Side-chain swaps in a minibinder against a TlpA family reductase

The site posed a mixed chemical problem: a binder had to fit loops in which nonpolar side chains, exposed backbone and charged groups lay close together. The target was a TlpA family protein disulfide reductase from Gammaproteobacteria, possibly a single domain of it, and the binder was a 64-residue helical miniprotein. Every structure and binding outcome here came from computation, not experiment.

Target: MKIFLILVCVLLNSVTHADRLLDPMPRTMSAHEYNLPDLAGKKHKLSDLKGKFVLINFWATSCTICRAELTTLQDMYDQLRHDSEFEIVAIHAGDDLQGVEELLALSPVSYAMLMDMDLELGHWGIPTLPTTYLITPDGMFSYRALGTRVWNAPNMIDFMHQIFDDYHANKAN

Starting binder: QYPFLKNMEPDDRKFAERFLELARRAIAGDTSDEVFDFFFSPENQKRKLEIYKKYGGPLINILQ

The two are predicted to dock like this:
Amino acid sequence: MKIFLILVCVLLNSVTHADRLLDPMPRTMSAHEYNLPDLAGKKHKLSDLKGKFVLINFWATSCTICRAELTTLQDMYDQLRHDSEFEIVAIHAGDDLQGVEELLALSPVSYAMLMDMDLELGHWGIPTLPTTYLITPDGMFSYRALGTRVWNAPNMIDFMHQIFDDYHANKAN
Amino acid sequence: QYPFLKNMEPDDRKFAERFLELARRAIAGDTSDEVFDFFFSPENQKRKLEIYKKYGGPLINILQ
Repeated sequence: MKIFLILVCVLLNSVTHADRLLDPMPRTMSAHEYNLPDLAGKKHKLSDLKGKFVLINFWATSCTICRAELTTLQDMYDQLRHDSEFEIVAIHAGDDLQGVEELLALSPVSYAMLMDMDLELGHWGIPTLPTTYLITPDGMFSYRALGTRVWNAPNMIDFMHQIFDDYHANKAN
Repeated sequence: QYPFLKNMEPDDRKFAERFLELARRAIAGDTSDEVFDFFFSPENQKRKLEIYKKYGGPLINILQ
């Protein structure tokens, strides 16, 4: 009577992050406002970025896969900010300010890093970390990514350019 | 199953299990109103925050 009831082969779905892009938001809606401190305590609002595309990345220091993608976000930012009105805003969920400072000392980023110390932004409909939203210059949700992406992959860079071009073409017409 | 769920009070556990179920569906590409409305509901956001404060943050980090 030897029955192994342990199913060993729960295959991790090998989601190749280089093949995943952004998904359209399922519903047309305005992005929510925030008013959050950076690491120096200066408050930043989403409304201050009106006129730009804003990629908002929700992460936490306890999220290992979130930490791994922060440098790919930086590389994408370096490639896109010269050709487009584009900002990246990373928002840390929770109050681990010291953990964020230590991480960034090892891997500096030049995009905004804000602290959601009191977890005020739950109403952004965040099912998992990381979650990323793309906000249009008009302040609308447009695309999202649930889970990690390889943000600096060539197909991701091309896709972001296509999104920007489509937006501006529609505004011109 | 997630072992941390066994430490939750019954009503909190039921919500956490529903949250995890719907999060998996959303990550897998489910765009239904049921899933969307769950995560964008003000009541569910308040309940998620209450559970996070009570037990820590495992709900946010589980589906990495």

Each mutant was built on the running best, initially the starting binder, and compared with it. Swaps always refer to binder residues.

The first mutant was I27T+F36W+F39L. I27 had packed on target T128, F36 on target M25, P26, R27 and M29, and F39 on target G125 and P127. With these swaps, the complex was predicted to be much less stable. The pose shifted, W36 moved to target D23, R144 and L146, and binder D33 lost its salt bridge to target R27. The larger ring may not have fitted the original patch.

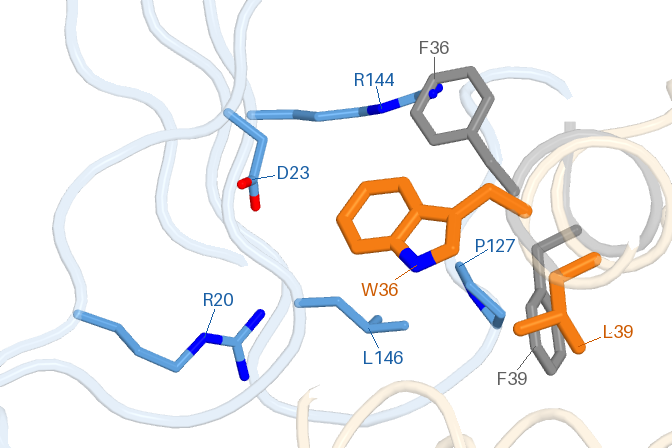
F36W+F39L near target R20, D23, P127, R144 and L146, with the old binder laid onto the new pose; old side chains are gray, new ones orange and target residues blue. These views use one predicted model apiece and draw its polar contacts as dashes; the description keeps to bonds found in a majority of the models.

In F36Y+Q45E, F36 was replaced along with Q45, which had touched target G122 and H123 and hydrogen-bonded to the G122 backbone. Modelled binding appeared greatly diminished. Y36 lost target M29, and E45 lost the hydrogen bond. Glutamate cannot donate to a backbone carbonyl as glutamine can, though the added hydroxyl at 36 may also have been costly.

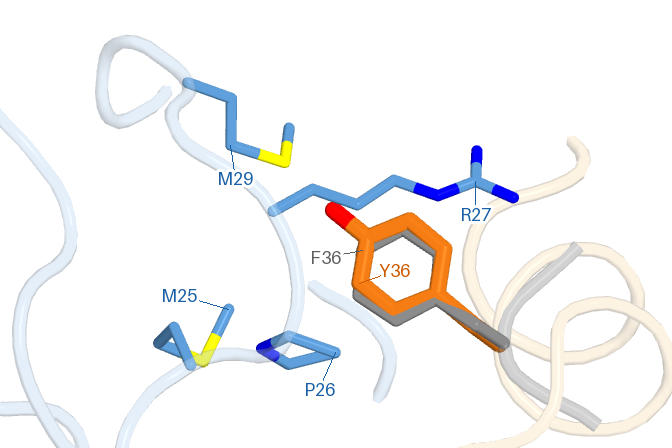
F36Y with target M25, P26, R27 and M29.

In L49V+P58K+I60L, L49 had rested on target L119 and I60 on target L129, while P58 had no steady contact. The mutant was predicted to be a better binder and became the running best. V49 lay against target E120, G122 and H123, and K58 stayed off the interface. L60 reached target L121, I126, T128 and L129 and formed a backbone hydrogen bond with L129. The two aliphatic swaps probably let the helices seat more closely.

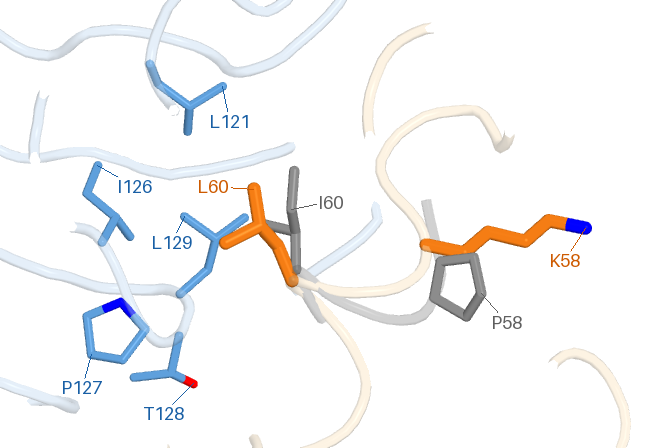
I60L+P58K with target L121, I126, P127, T128 and L129.

V49L+K58P reversed two of those swaps, removing the valine from target E120, G122 and H123 and a lysine with no steady partner. The predicted result was poorer binding. L49 only grazed target L119, and binder K48 and Y52 lost packing on target G122 and L121, respectively. L60 alone therefore did not reproduce the gain, and valine seemed the likelier missing contributor.

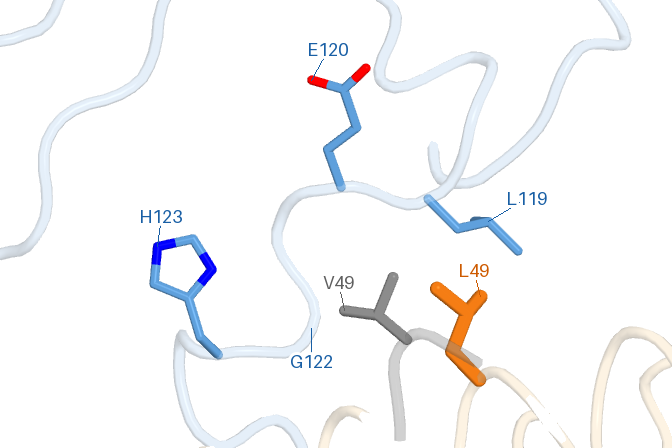
V49L with target L119, E120, G122 and H123.

F40R+K53M replaced a ring set among target M25, M29, W124, G125, Y133 and F141, and a lysine that touched target D118 and paired with E120. Binding dropped in the model. R40 kept only M29, and M53 had no steady contact. A charge probably suited that nonpolar pocket badly, although the lost salt bridge could have contributed.

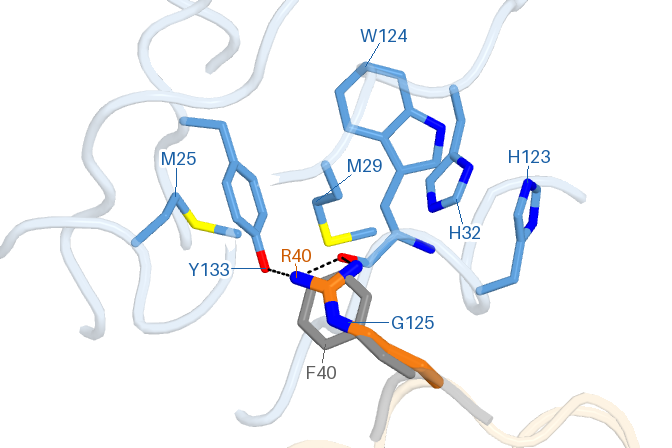
F40R with target M25, M29, H32, H123, W124, G125 and Y133.

D37E+V49I+N61Y changed the valine beside target G122, D37's salt bridge to target R27 and N61's hydrogen bond to target S62. The target was expected to be held far more weakly. Y61 packed on target L129, but I49 scarcely reached target L119, and neither E37 nor binder D33 paired with R27. The loss may have come from disturbing several parts of the interface at once.

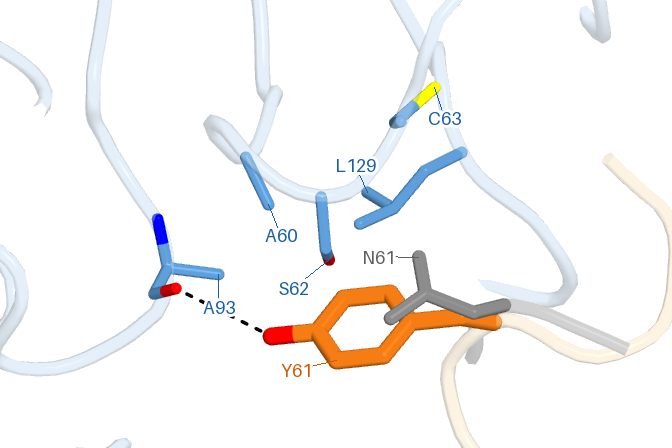
N61Y with target A60, S62, C63, A93 and L129.

In F39K+K48S, F39 had covered target G125 and P127, and K48 had lain on target G122. The computed complex was far less stable. No reliable pose emerged, so contacts could not explain the result. Lysine would plausibly replace a flat nonpolar ring poorly, and serine offers little packing surface.

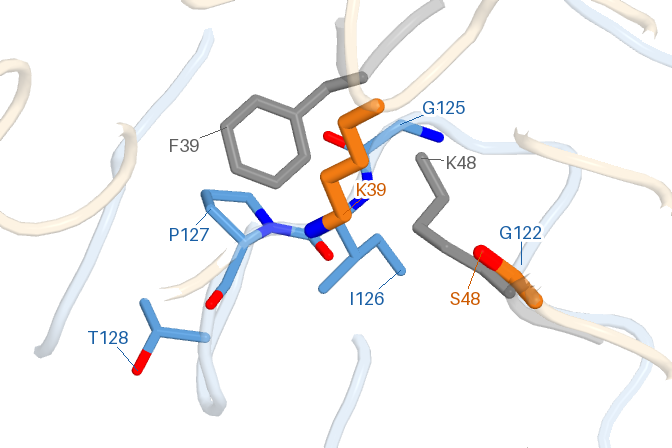
F39K+K48S laid onto the earlier design's pose, with target G122, G125, I126, P127 and T128.

F39I+F40L+K53R altered the rings on target P127 and in the M29 and W124 pocket, plus the lysine paired with target E120. Predicted binding appeared sharply diminished, and the binder's placement was uncertain. Since the swaps preserved nonpolar character and charge, side-chain shape may have mattered.

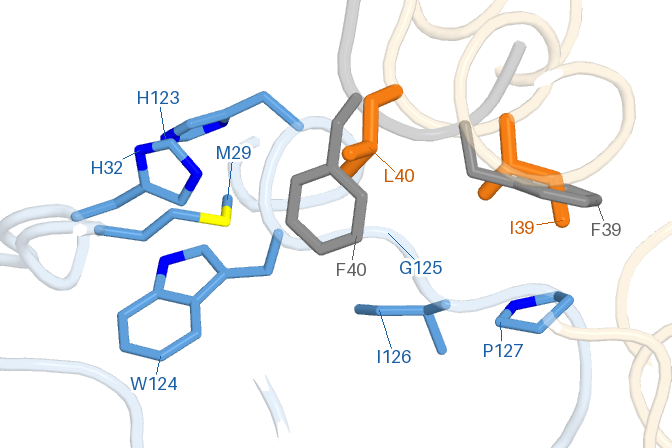
F40L+F39I with target M29, H32, H123, W124, G125, I126 and P127.

In A23L+A26M+K53Y, A23 had packed on target P127, A26 had brushed target P127 and L146, and K53 had met target D118 and E120. The swaps made a much poorer predicted binder, with no dependable pose. Crowding of P127 by L23 was one possible cause.

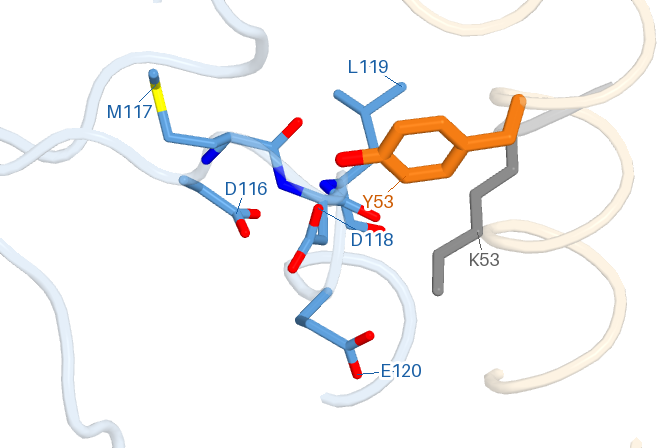
K53Y laid onto the earlier design's pose, with target D116, M117, D118, L119 and E120.

A26Y+Q45H changed that lightly engaged alanine and Q45, which in the running best hydrogen-bonded to the target H123 backbone. Predicted binding was essentially unaffected, and the mutant was not kept. Y26 packed on target P127, R144 and L146 and hydrogen-bonded to Y133, while H45 preserved the backbone bond. Binder V49 and Y52 each lost an interaction, perhaps offsetting the additions.

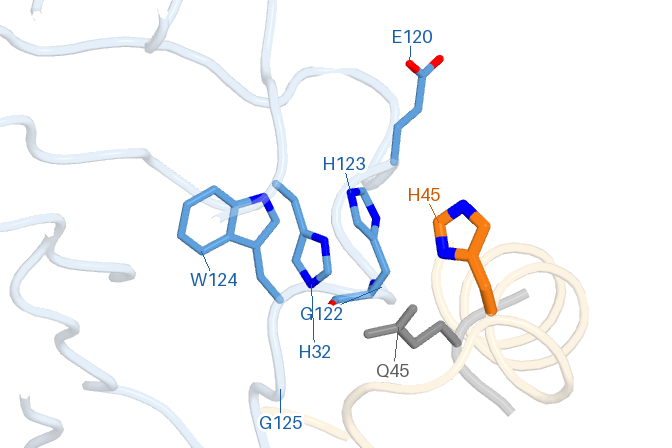
Q45H with target H32, E120, G122, H123, W124 and G125.

In F19V+V49I+Y52F, F19 had touched target P127 and V49 the stretch around target G122. Y52 had packed on target L119, L121 and G122 and hydrogen-bonded to the I126 backbone. Binding fell in the model. The pose shifted, V19 lost contact, and I49 and F52 touched only L119. As before, a residue larger than valine at 49 failed to settle beside G122, suggesting limited room.

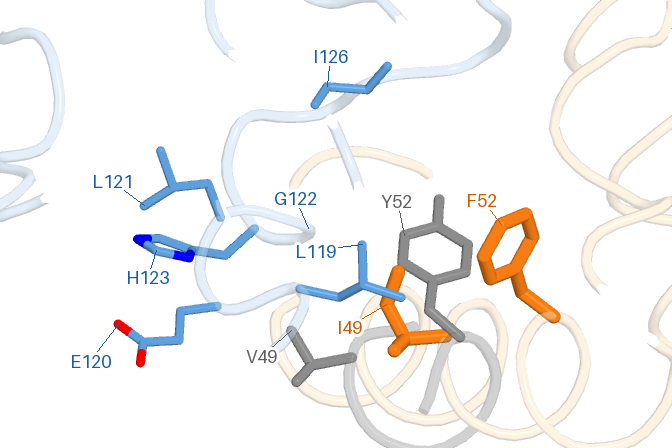
V49I+Y52F with target L119, E120, L121, G122, H123 and I126.

F19L+A26F changed two residues bordering target P127. The target was expected to be held about equally tightly, and the running best stood. L19 made no steady contact, whereas F26 covered target P127, R144 and L146. Either one ring compensated for the other or neither position mattered much.

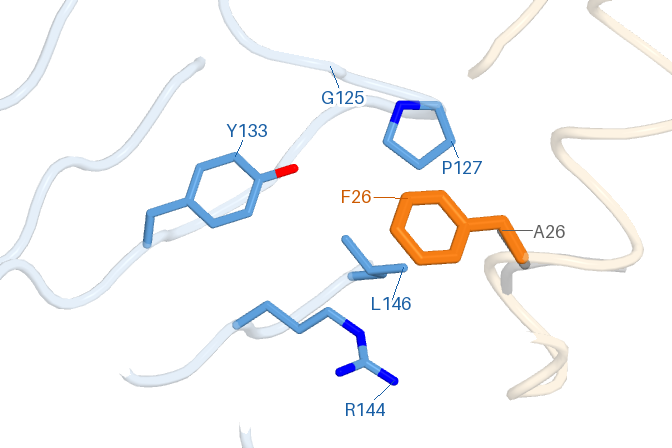
A26F with target G125, P127, Y133, R144 and L146.

D33T+Y52I+N61V replaced the partners of target R27, the L119 to G122 stretch and S62, respectively. The complex was predicted to be about as stable as before, so these swaps were not retained. Both salt bridges to R27 disappeared and I52 touched only L119, while V61 packed on target C63 and L129. The bridges thus seemed dispensable here, possibly because the new nonpolar contact made up for them.

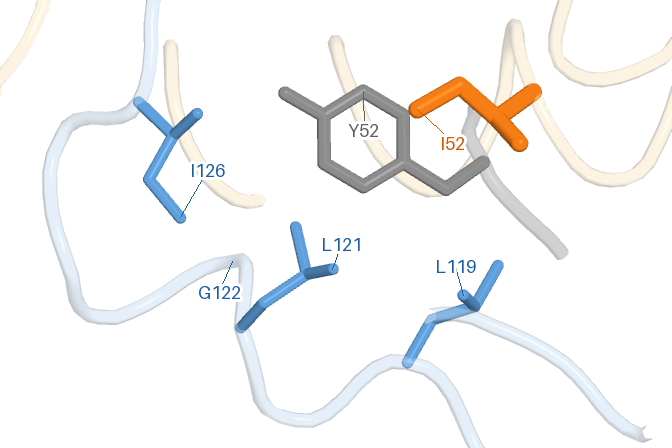
Y52I with target L119, L121, G122 and I126.

In A23D+F39L+K53P, A23 and F39 had both packed on target P127, and K53 had paired with target E120. Modelled binding appeared severely diminished, and no pose could be trusted. A carboxylate against a nonpolar ring, the loss of F39 and a proline within a helix were all plausible liabilities.

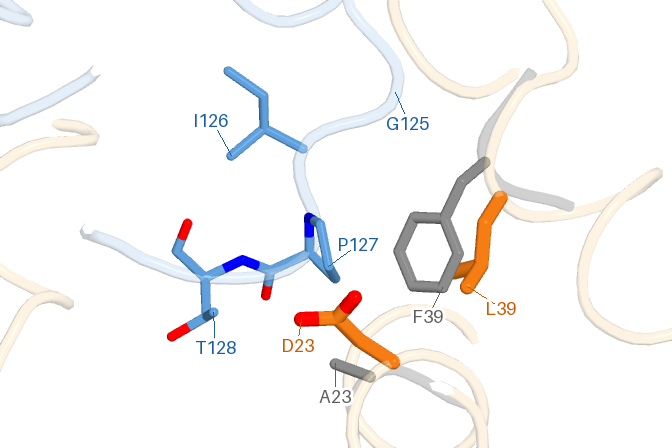
A23D+F39L laid onto the earlier design's pose, with target G125, I126, P127 and T128.

Q45N+N61L changed the residues that hydrogen-bonded to the target H123 backbone and to target S62. The mutant was a better predicted binder and became the running best. N45 packed on target G122 and H123, L61 packed on target C63 and L129, and binder K48 gained a hydrogen bond to the G122 backbone. Covering nonpolar surface may have outweighed the lost polar bonds, though neither swap was tested alone.

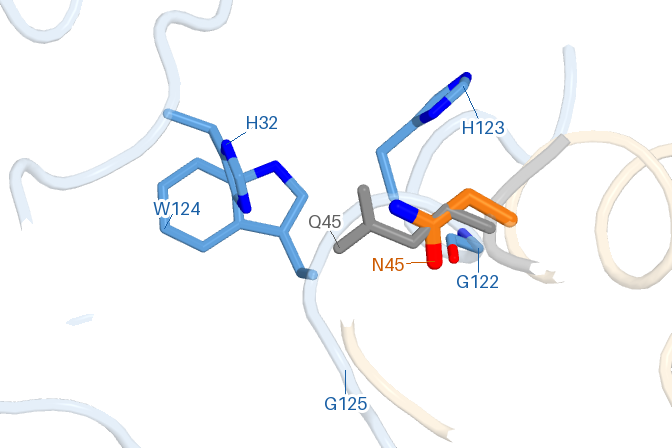
Q45N with target H32, G122, H123, W124 and G125.

In M8Y+G57I, M8 had made no steady contact and G57 had only skimmed target L119. The computed result was improved binding, and both swaps were carried forward. I57 packed on L119, while Y8 stayed off the interface and binder K53 lost its salt bridge to target E120. Isoleucine probably filled space that glycine had left, although an indirect effect of Y8 was not excluded.

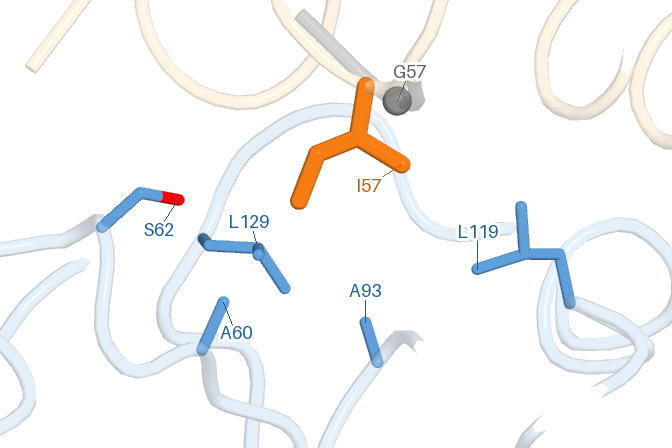
G57I with target A60, S62, A93, L119 and L129.

Y52A+L61D removed the ring on target L119, L121 and G122 and the leucine on target C63 and L129. Binding declined in the model. A52 hardly reached L119, and D61 hydrogen-bonded to target S62 and kept C63 but lost L129. The polar bond apparently could not repay the packing lost across both positions.

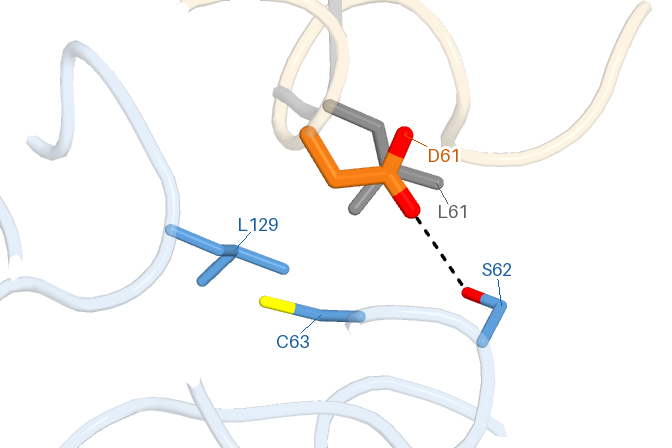
L61D with target S62, C63 and L129.

In I27T+K46R+K48Y, I27 had packed on target T128, K46 had grazed target H123, and K48 had both packed on and hydrogen-bonded to target G122. The target was expected to be held more weakly. T27 kept its contact, R46 had no steady one, and Y48 packed on G122 without the hydrogen bond. Losing the lysine's donor group was a plausible cause, though not an isolated one.

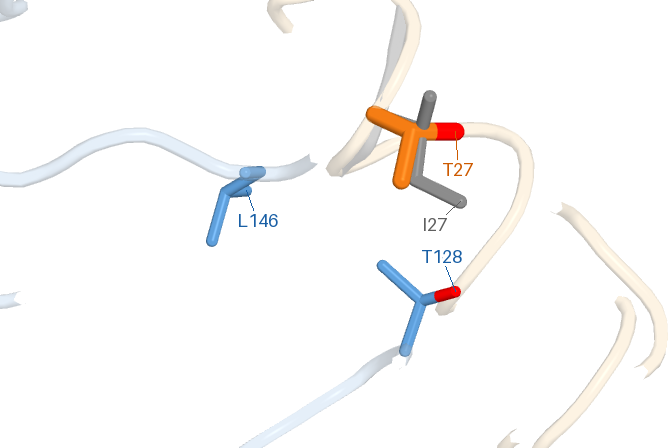
I27T with target T128 and L146.

The best design overall carried M8Y+Q45N+L49V+G57I+P58K+I60L+N61L. It was predicted to bind far better than the starting binder, with a confidently modelled interface.

Final binder: QYPFLKNYEPDDRKFAERFLELARRAIAGDTSDEVFDFFFSPENNKRKVEIYKKYGIKLLLILQ

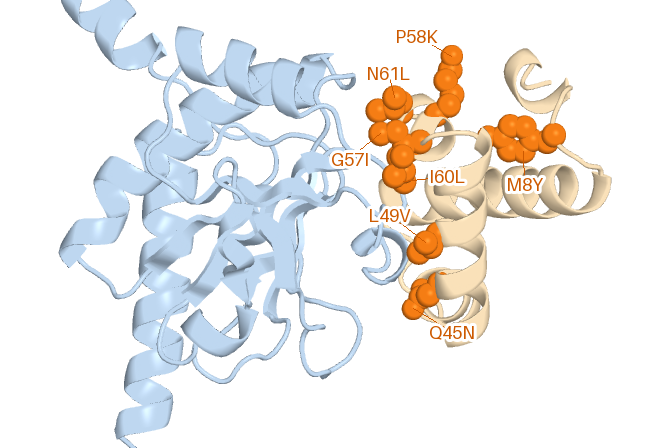
The whole final complex, with the target pale blue, the binder pale orange and side chains that differ from the start as orange spheres.

For this target, the predictions favored close nonpolar packing, although swaps came in groups and single-position preferences remained inferences. Phenylalanines at binder positions 36, 39 and 40 covered the target's M25 to M29 loop, P127 and the W124 and F141 pocket. Every mutant that replaced one fared worse. Binder positions 57, 60 and 61 favored isoleucine or leucine against target L119, L121, I126, L129 and C63. Around target G122, the preferred binder set was a compact valine at 49, a neutral polar residue at 45, a lysine able to bond to backbone at 48 and a sizeable nonpolar surface at 52.

Binder position 26 accepted aromatic rings without net gain, and salt bridges to target R27 and E120 could be lost without a net penalty when packing grew elsewhere. The predictions argued against charges at binder positions 39 and 40, acids at 45 and 61, anything larger than valine at 49, and replacing the alanine at 23 beside target P127.